A binder for the ubiquitin-like protein ATG12 of Candida tenuis faces a mixed surface, where oily side chains lie among charged and polar ones. It has to cover the first kind without depriving the second of the partners that water provides.

Target sequence: MFLDSLVHDEKITIRFKAVGSTPSVNPKIFKISSSSSVSVLIKFLCNRLKSKTIYVYISNSFQPNPDENLGQLYQMFGVNNELIINYCNSIAFG

Starting minibinder, 85 residues: GPSYSIDVDKYLNLPKVMKRLSKKEAKIVTKIVKEVEEKAAEDIESYVVKQIKREGNLSDDRKTFLVKLLLAINFGGDVEEVANN

Every structure here is computed, and every gain, loss or tie is an estimate rather than a measurement. Each design mutates the baseline, the best binder so far.

## Reversing a charge

Problem: Binder K53, in helix 4, rests on target L3 and forms a salt bridge with target D4. What does K53E do?

Solution: Predicted affinity decreases sharply, and the model cannot place the binder reliably. Glutamate probably turns the attraction to D4 into repulsion. The starting design remains the baseline.

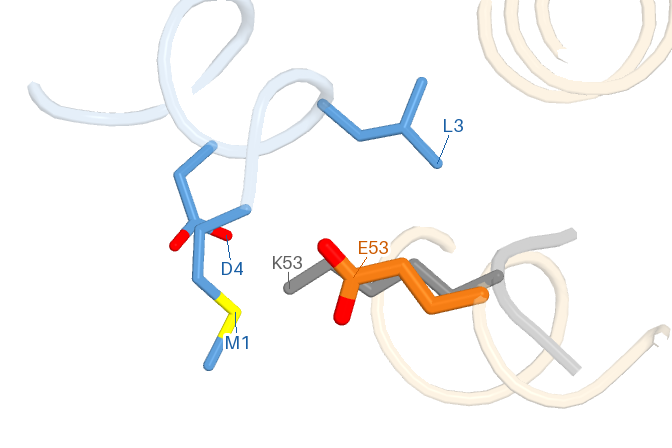
K53E near target L3 and D4, with the old side chain gray, the new one orange and target residues blue. In every panel, a dashed line is a polar contact in that particular model; the text goes by what most predictions agree on, which may be fewer bonds.

## Adding a hydroxyl

Problem: In helix 5, binder F75 lies against target F30 and V40. How does F75Y compare?

Solution: It scores below the baseline, with an uncertain pose, and is dropped. These oily neighbors likely offer the hydroxyl nothing in exchange for the water it sheds.

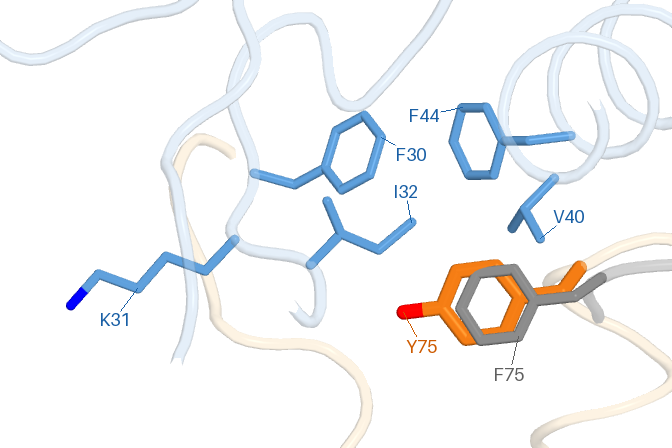
F75Y beside target F30, I32, V40 and F44.

## Methionine for an acid

Problem: Binder E45, in helix 4, touches target V7 and pairs with target K11. Which way does E45M move the prediction?

Solution: The calculation strongly disfavors it and settles on no clear pose, so E45 stays. Methionine might suit V7, but it cannot balance the charge of K11.

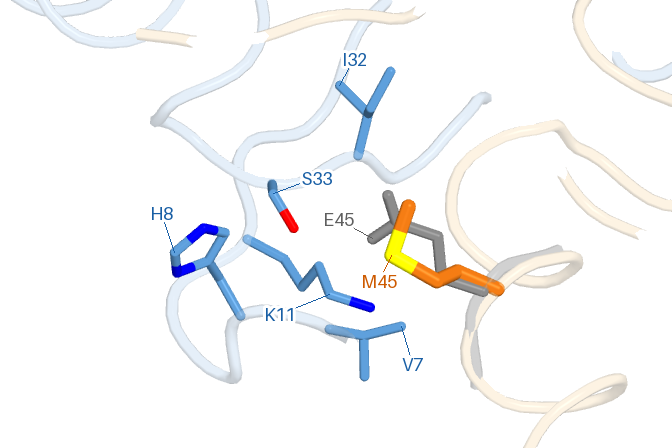
E45M with target V7, H8 and K11.

## Two branched side chains

Problem: Binder loop residue E55 has no lasting target contact, while V67 in helix 5 meets target L6. What follows from E55L with V67I?

Solution: The pair is predicted to impair binding severely, leaves the pose unresolved, and is discarded. Exposed leucine or crowding at L6 could be responsible, but the two cannot be separated.

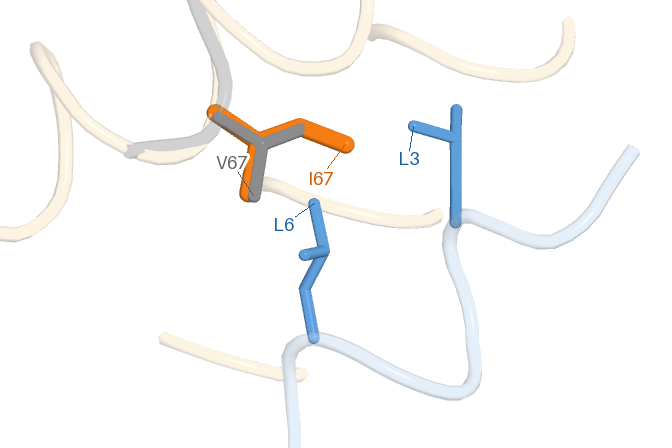
V67I near target L3 and L6.

## A pair in helix 4

Problem: Binder S46 hydrogen-bonds to target K11, and K53 contacts target L3 and D4. How do S46D and K53Y fare together?

Solution: They score far below the baseline, without a dependable pose, and neither is kept. Tyrosine, like glutamate, gives up the salt bridge to D4, though S46D may share the blame.

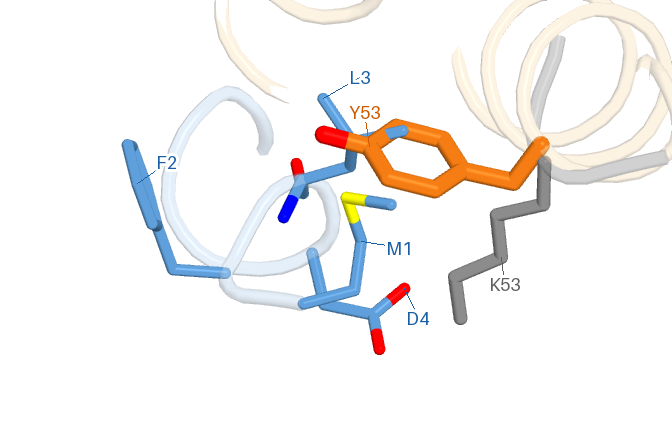
K53Y beside target F2, L3 and D4.

## One carbon at position 73

Problem: Binder I73, in helix 5, only grazes target N47. Does I73V matter?

Solution: Predicted affinity is essentially unchanged, and the baseline stands. Valine also grazes N47, while binder Y4 loses contact with target I42. The missing carbon seems to contribute little here.

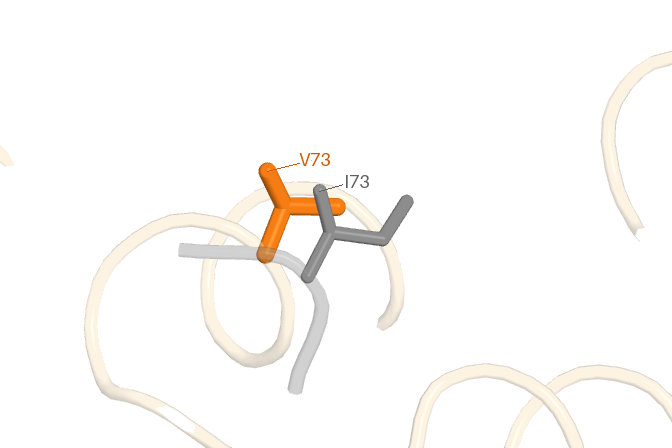
I73V, with no target residue close enough to draw.

## The length of an acid

Problem: Binder loop residue E42 lies on target P27 and I29 and shares a backbone hydrogen bond with target K31. What happens with E42D?

Solution: By the model it is less likely to bind, and its pose is doubtful, so it is set aside. Aspartate keeps the charge but presumably offers too little carbon chain to cover those neighbors.

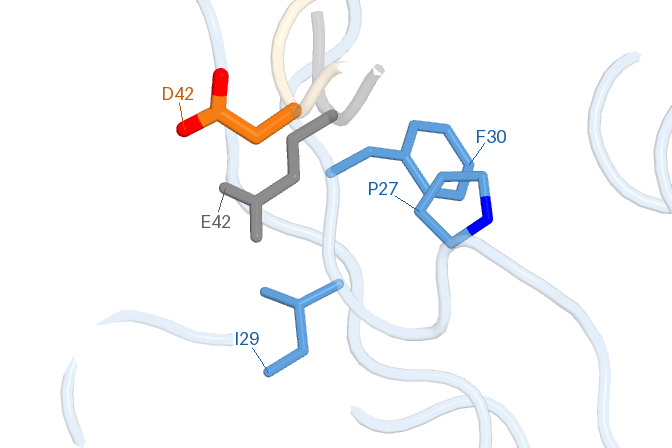
E42D near target P27, I29 and F30.

## Glycine in a loop

Problem: Binder A40 sits in a loop against target N26 and P27. What is the effect of A40G?

Solution: The calculation favors it, and it becomes the baseline. Glycine only brushes those residues, so its contacts do not explain the gain. Perhaps the freer backbone lets the loop settle more comfortably.

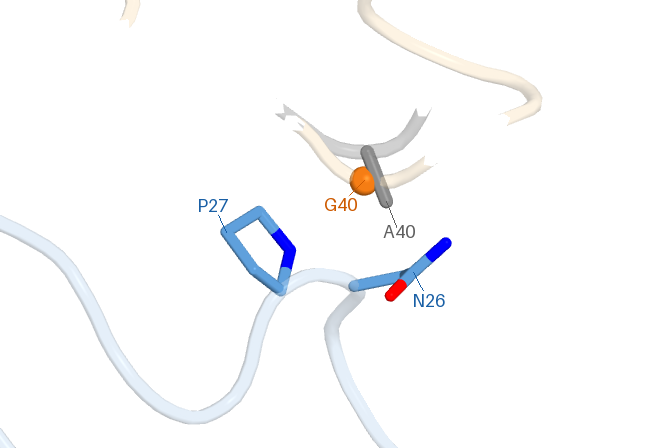
A40G beside target N26 and P27.

## The ring at position 75

Problem: Binder F75 started out against target F30 and V40. How does F75Y behave now that G40 is present?

Solution: Predicted affinity falls steeply, no trustworthy pose emerges, and F75 is retained. Both tests suggest that this patch prefers a ring without a polar tip.

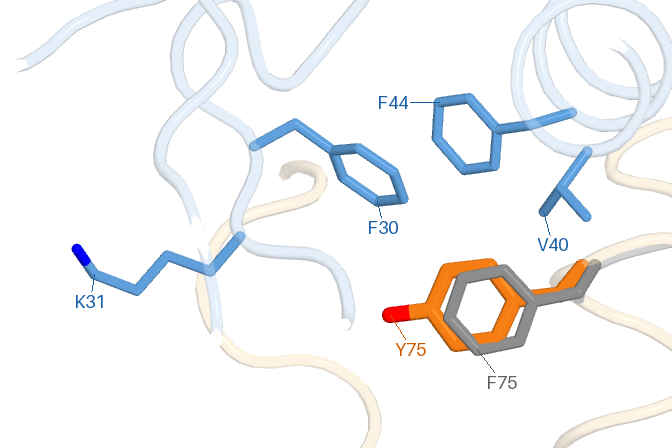
F75Y among target F30, V40 and F44.

## Proline after helix 5

Problem: Binder G76, in a loop, makes glancing contact with target K43. What does G76P bring?

Solution: It is strongly disfavored by the calculation, cannot be placed with confidence, and is dropped. Proline restricts the backbone and lacks an amide hydrogen, which may disturb neighboring F75.

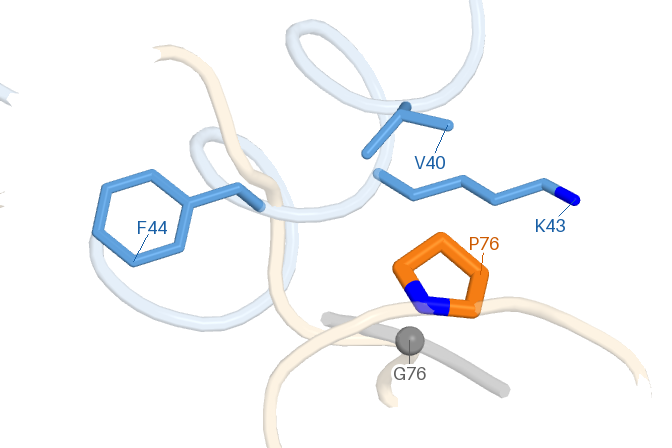
G76P near target V40, K43 and F44.

## Arginine for lysine

Problem: Binder K39, in helix 3, just reaches target N26. How does the model respond to K39R?

Solution: The design scores far below the baseline and has no convincing pose, so K39 stays. The charge is conserved, and the faint original contact does not account for such a loss.

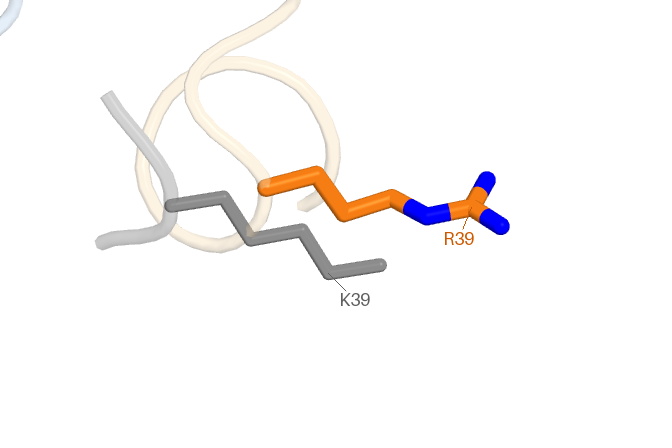
K39R, with no target residue within drawing range.

## Two peripheral positions

Problem: Binder E38 in helix 3 skims target N26, and L71 in helix 5 skims target L6. What comes of E38L with L71I?

Solution: The pair is predicted to impair binding and is not kept. L38 has no stable target contact, and I71 still skims L6. Binder V67 and N74 gain contacts with target L3 and R48, respectively, but binder E42 leaves target I29 and binder D43 leaves target K31. Those losses may outweigh the gains, though neither mutation can be singled out.

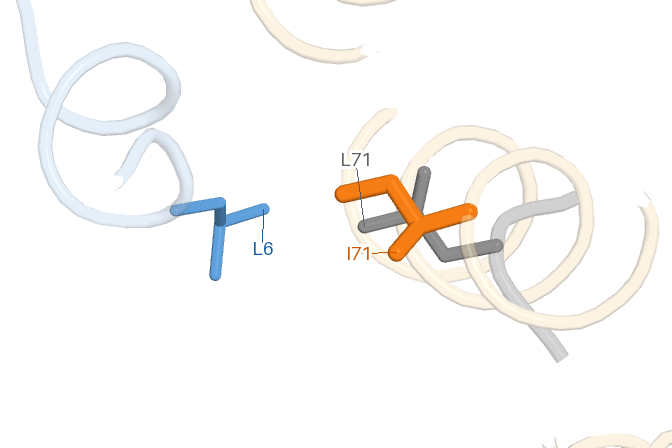
L71I beside target L6.

## Two methionines

Problem: In this baseline, binder E45 touches target V7, hydrogen-bonds to target H8 and pairs with target K11. Binder T64, in helix 5, meets target F2. Where do E45M and T64M lead?

Solution: The design is much less likely to bind, by the model, and its pose is undetermined. It is discarded. E45M alone was costly earlier, so its lost polar bonds could suffice as an explanation.

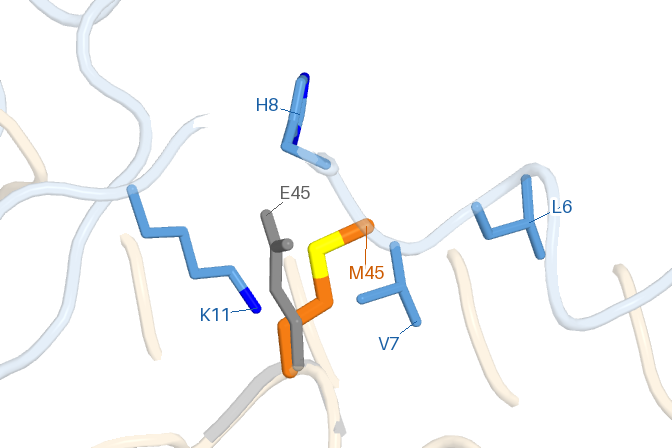
E45M near target V7, H8 and K11.

## A charge near the N-terminus

Problem: Binder loop residue Y4 nestles among target I42, Y55, Q63 and P66 and hydrogen-bonds to the backbone of target P64. What about Y4R?

Solution: Predicted affinity decreases greatly, with no reliable pose, and Y4 remains. Flexible, charged arginine is probably a poor substitute for a ring among these uncharged neighbors.

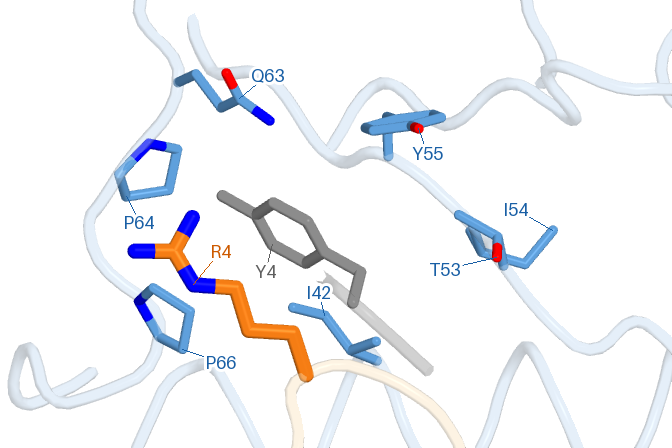
Y4R with target I42, Y55, Q63, P64 and P66.

## Valine in helix 5

Problem: With G40 present, binder I73 makes a hydrogen bond through the backbone to target N47. What does I73V do in this setting?

Solution: This time it scores far below the baseline and is rejected. V73 merely grazes N47, binder Y4 leaves target Y55, and binder I6 loses its backbone bond to target K52. Valine has the same backbone, so the effect is probably indirect. A neutral prediction need not transfer between baselines.

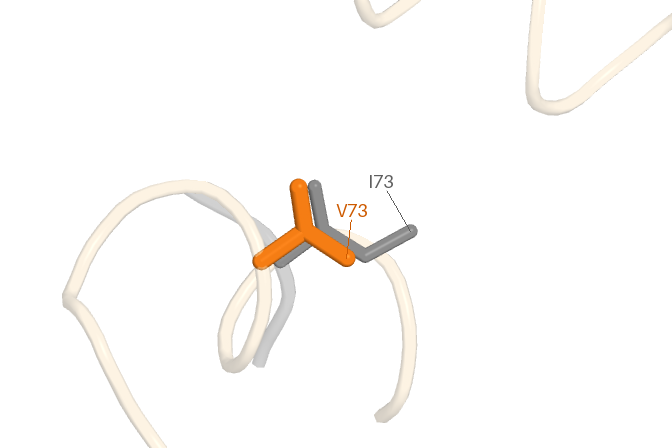
I73V, shown without target residues because none is close enough.

## A ring at position 63

Problem: Binder K63, in helix 5, leans on target L3. How does K63F compare?

Solution: It is predicted to impair binding heavily and yields no firm pose, so the baseline holds. Lysine can lay its carbon chain on leucine while keeping its charge in water, and a rigid ring may not fit that space.

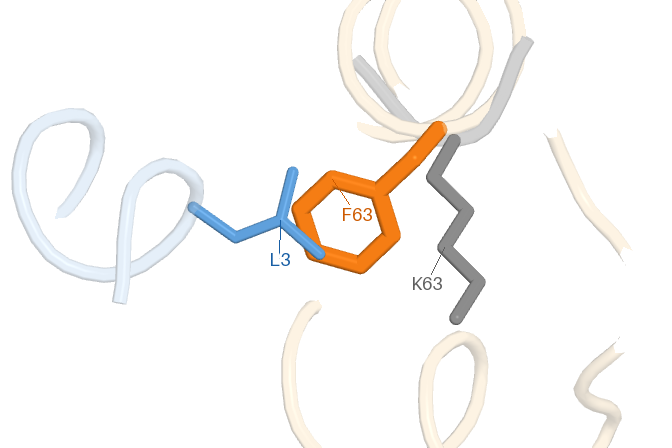
K63F beside target L3.

## Around a target lysine

Problem: Binder loop residue D43 touches target K31 and forms a salt bridge with target K11. Binder S46 now lightly contacts target V7 and K11. What results from D43S with S46T?

Solution: The calculation strongly disfavors the pair, the pose is uncertain, and neither is kept. Losing the acid beside K11 is a plausible cause, but threonine's branch could also strain helix 4.

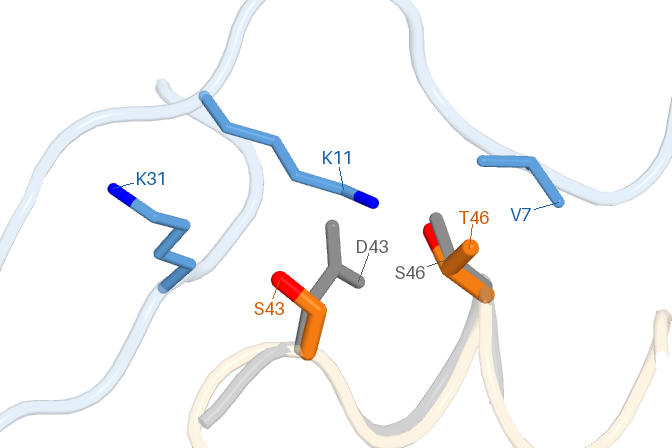
D43S and S46T near target V7, K11 and K31.

## Proline and alanine

Problem: Neither binder S3, in the N-terminal loop, nor V48, in helix 4, has a persistent target contact. What do S3P and V48A do together?

Solution: Predicted affinity increases, and both enter the baseline. The pose shifts, with P3 lying on target V25 and N26, while A48 still has no steady contact. Binder Y4 trades target I42, Y55 and Q63 for P23 and L49, and binder I6 gains target R48. Proline may steady the loop and alanine may suit the helix, but neither is tested alone.

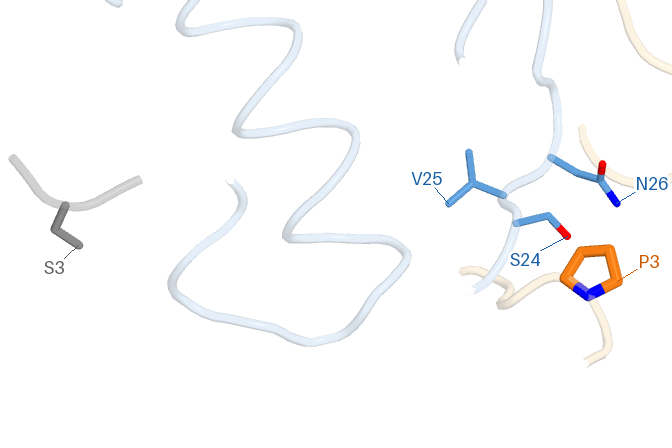
S3P with target S24, V25 and N26.

## A ring at position 42

Problem: Binder E42 now lies against target K31 and keeps its backbone hydrogen bond there. What does E42Y change?

Solution: It scores above the baseline and is carried forward. Y42 preserves the backbone bond, covers target T13, I29, F30 and K31, and hydrogen-bonds to T13. Binder K68 also reaches target L6. Together with E42D, this suggests that reach and packing surface matter more here than negative charge.

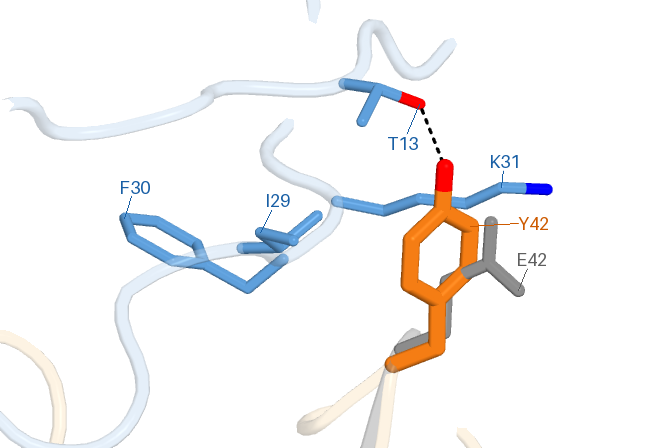
E42Y against target T13, I29, F30 and K31.

## What the target asks of a binder

The best design combines S3P, A40G, E42Y and V48A. It scores far above the start, and its modelled interface is confident.

Final sequence: GPPYSIDVDKYLNLPKVMKRLSKKEAKIVTKIVKEVEEKGAYDIESYAVKQIKREGNLSDDRKTFLVKLLLAINFGGDVEEVANN

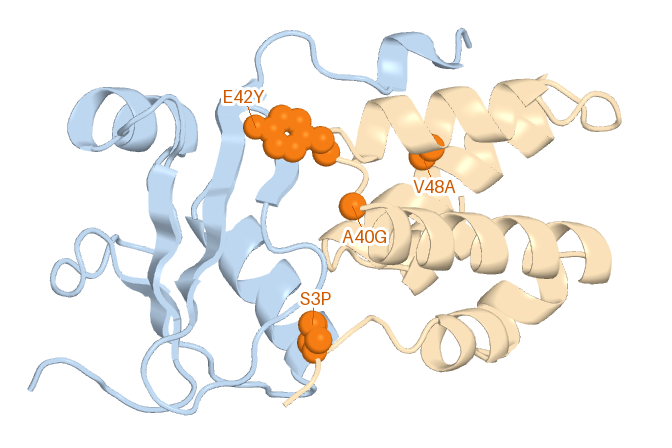
The final complex, with the target pale blue, the binder pale orange and side chains that differ from the start as orange spheres.

The predictions favor two aromatic anchors on the binder: phenylalanine at 75, against target F30, I32, V40 and F44, and tyrosine at 42, whose hydroxyl has a partner in target T13. They also favor matched charges, with binder D43 and E45 facing target K11 and binder K53 facing target D4. Binder V49, K63 and V67 cover the oily target patch of L3, L6 and V7.

At the binder's N-terminus, P3 and Y4 lie along target P23 to N26, with P3 supported only in combination with A48. The calculation prefers glycine at binder positions 40 and 76 to the alternatives tried, and isoleucine at 73 once G40 is present.

It argues against removing the paired charges, adding a hydroxyl at binder position 75, shortening residue 42, or placing arginine at 4 or 39 or phenylalanine at 63.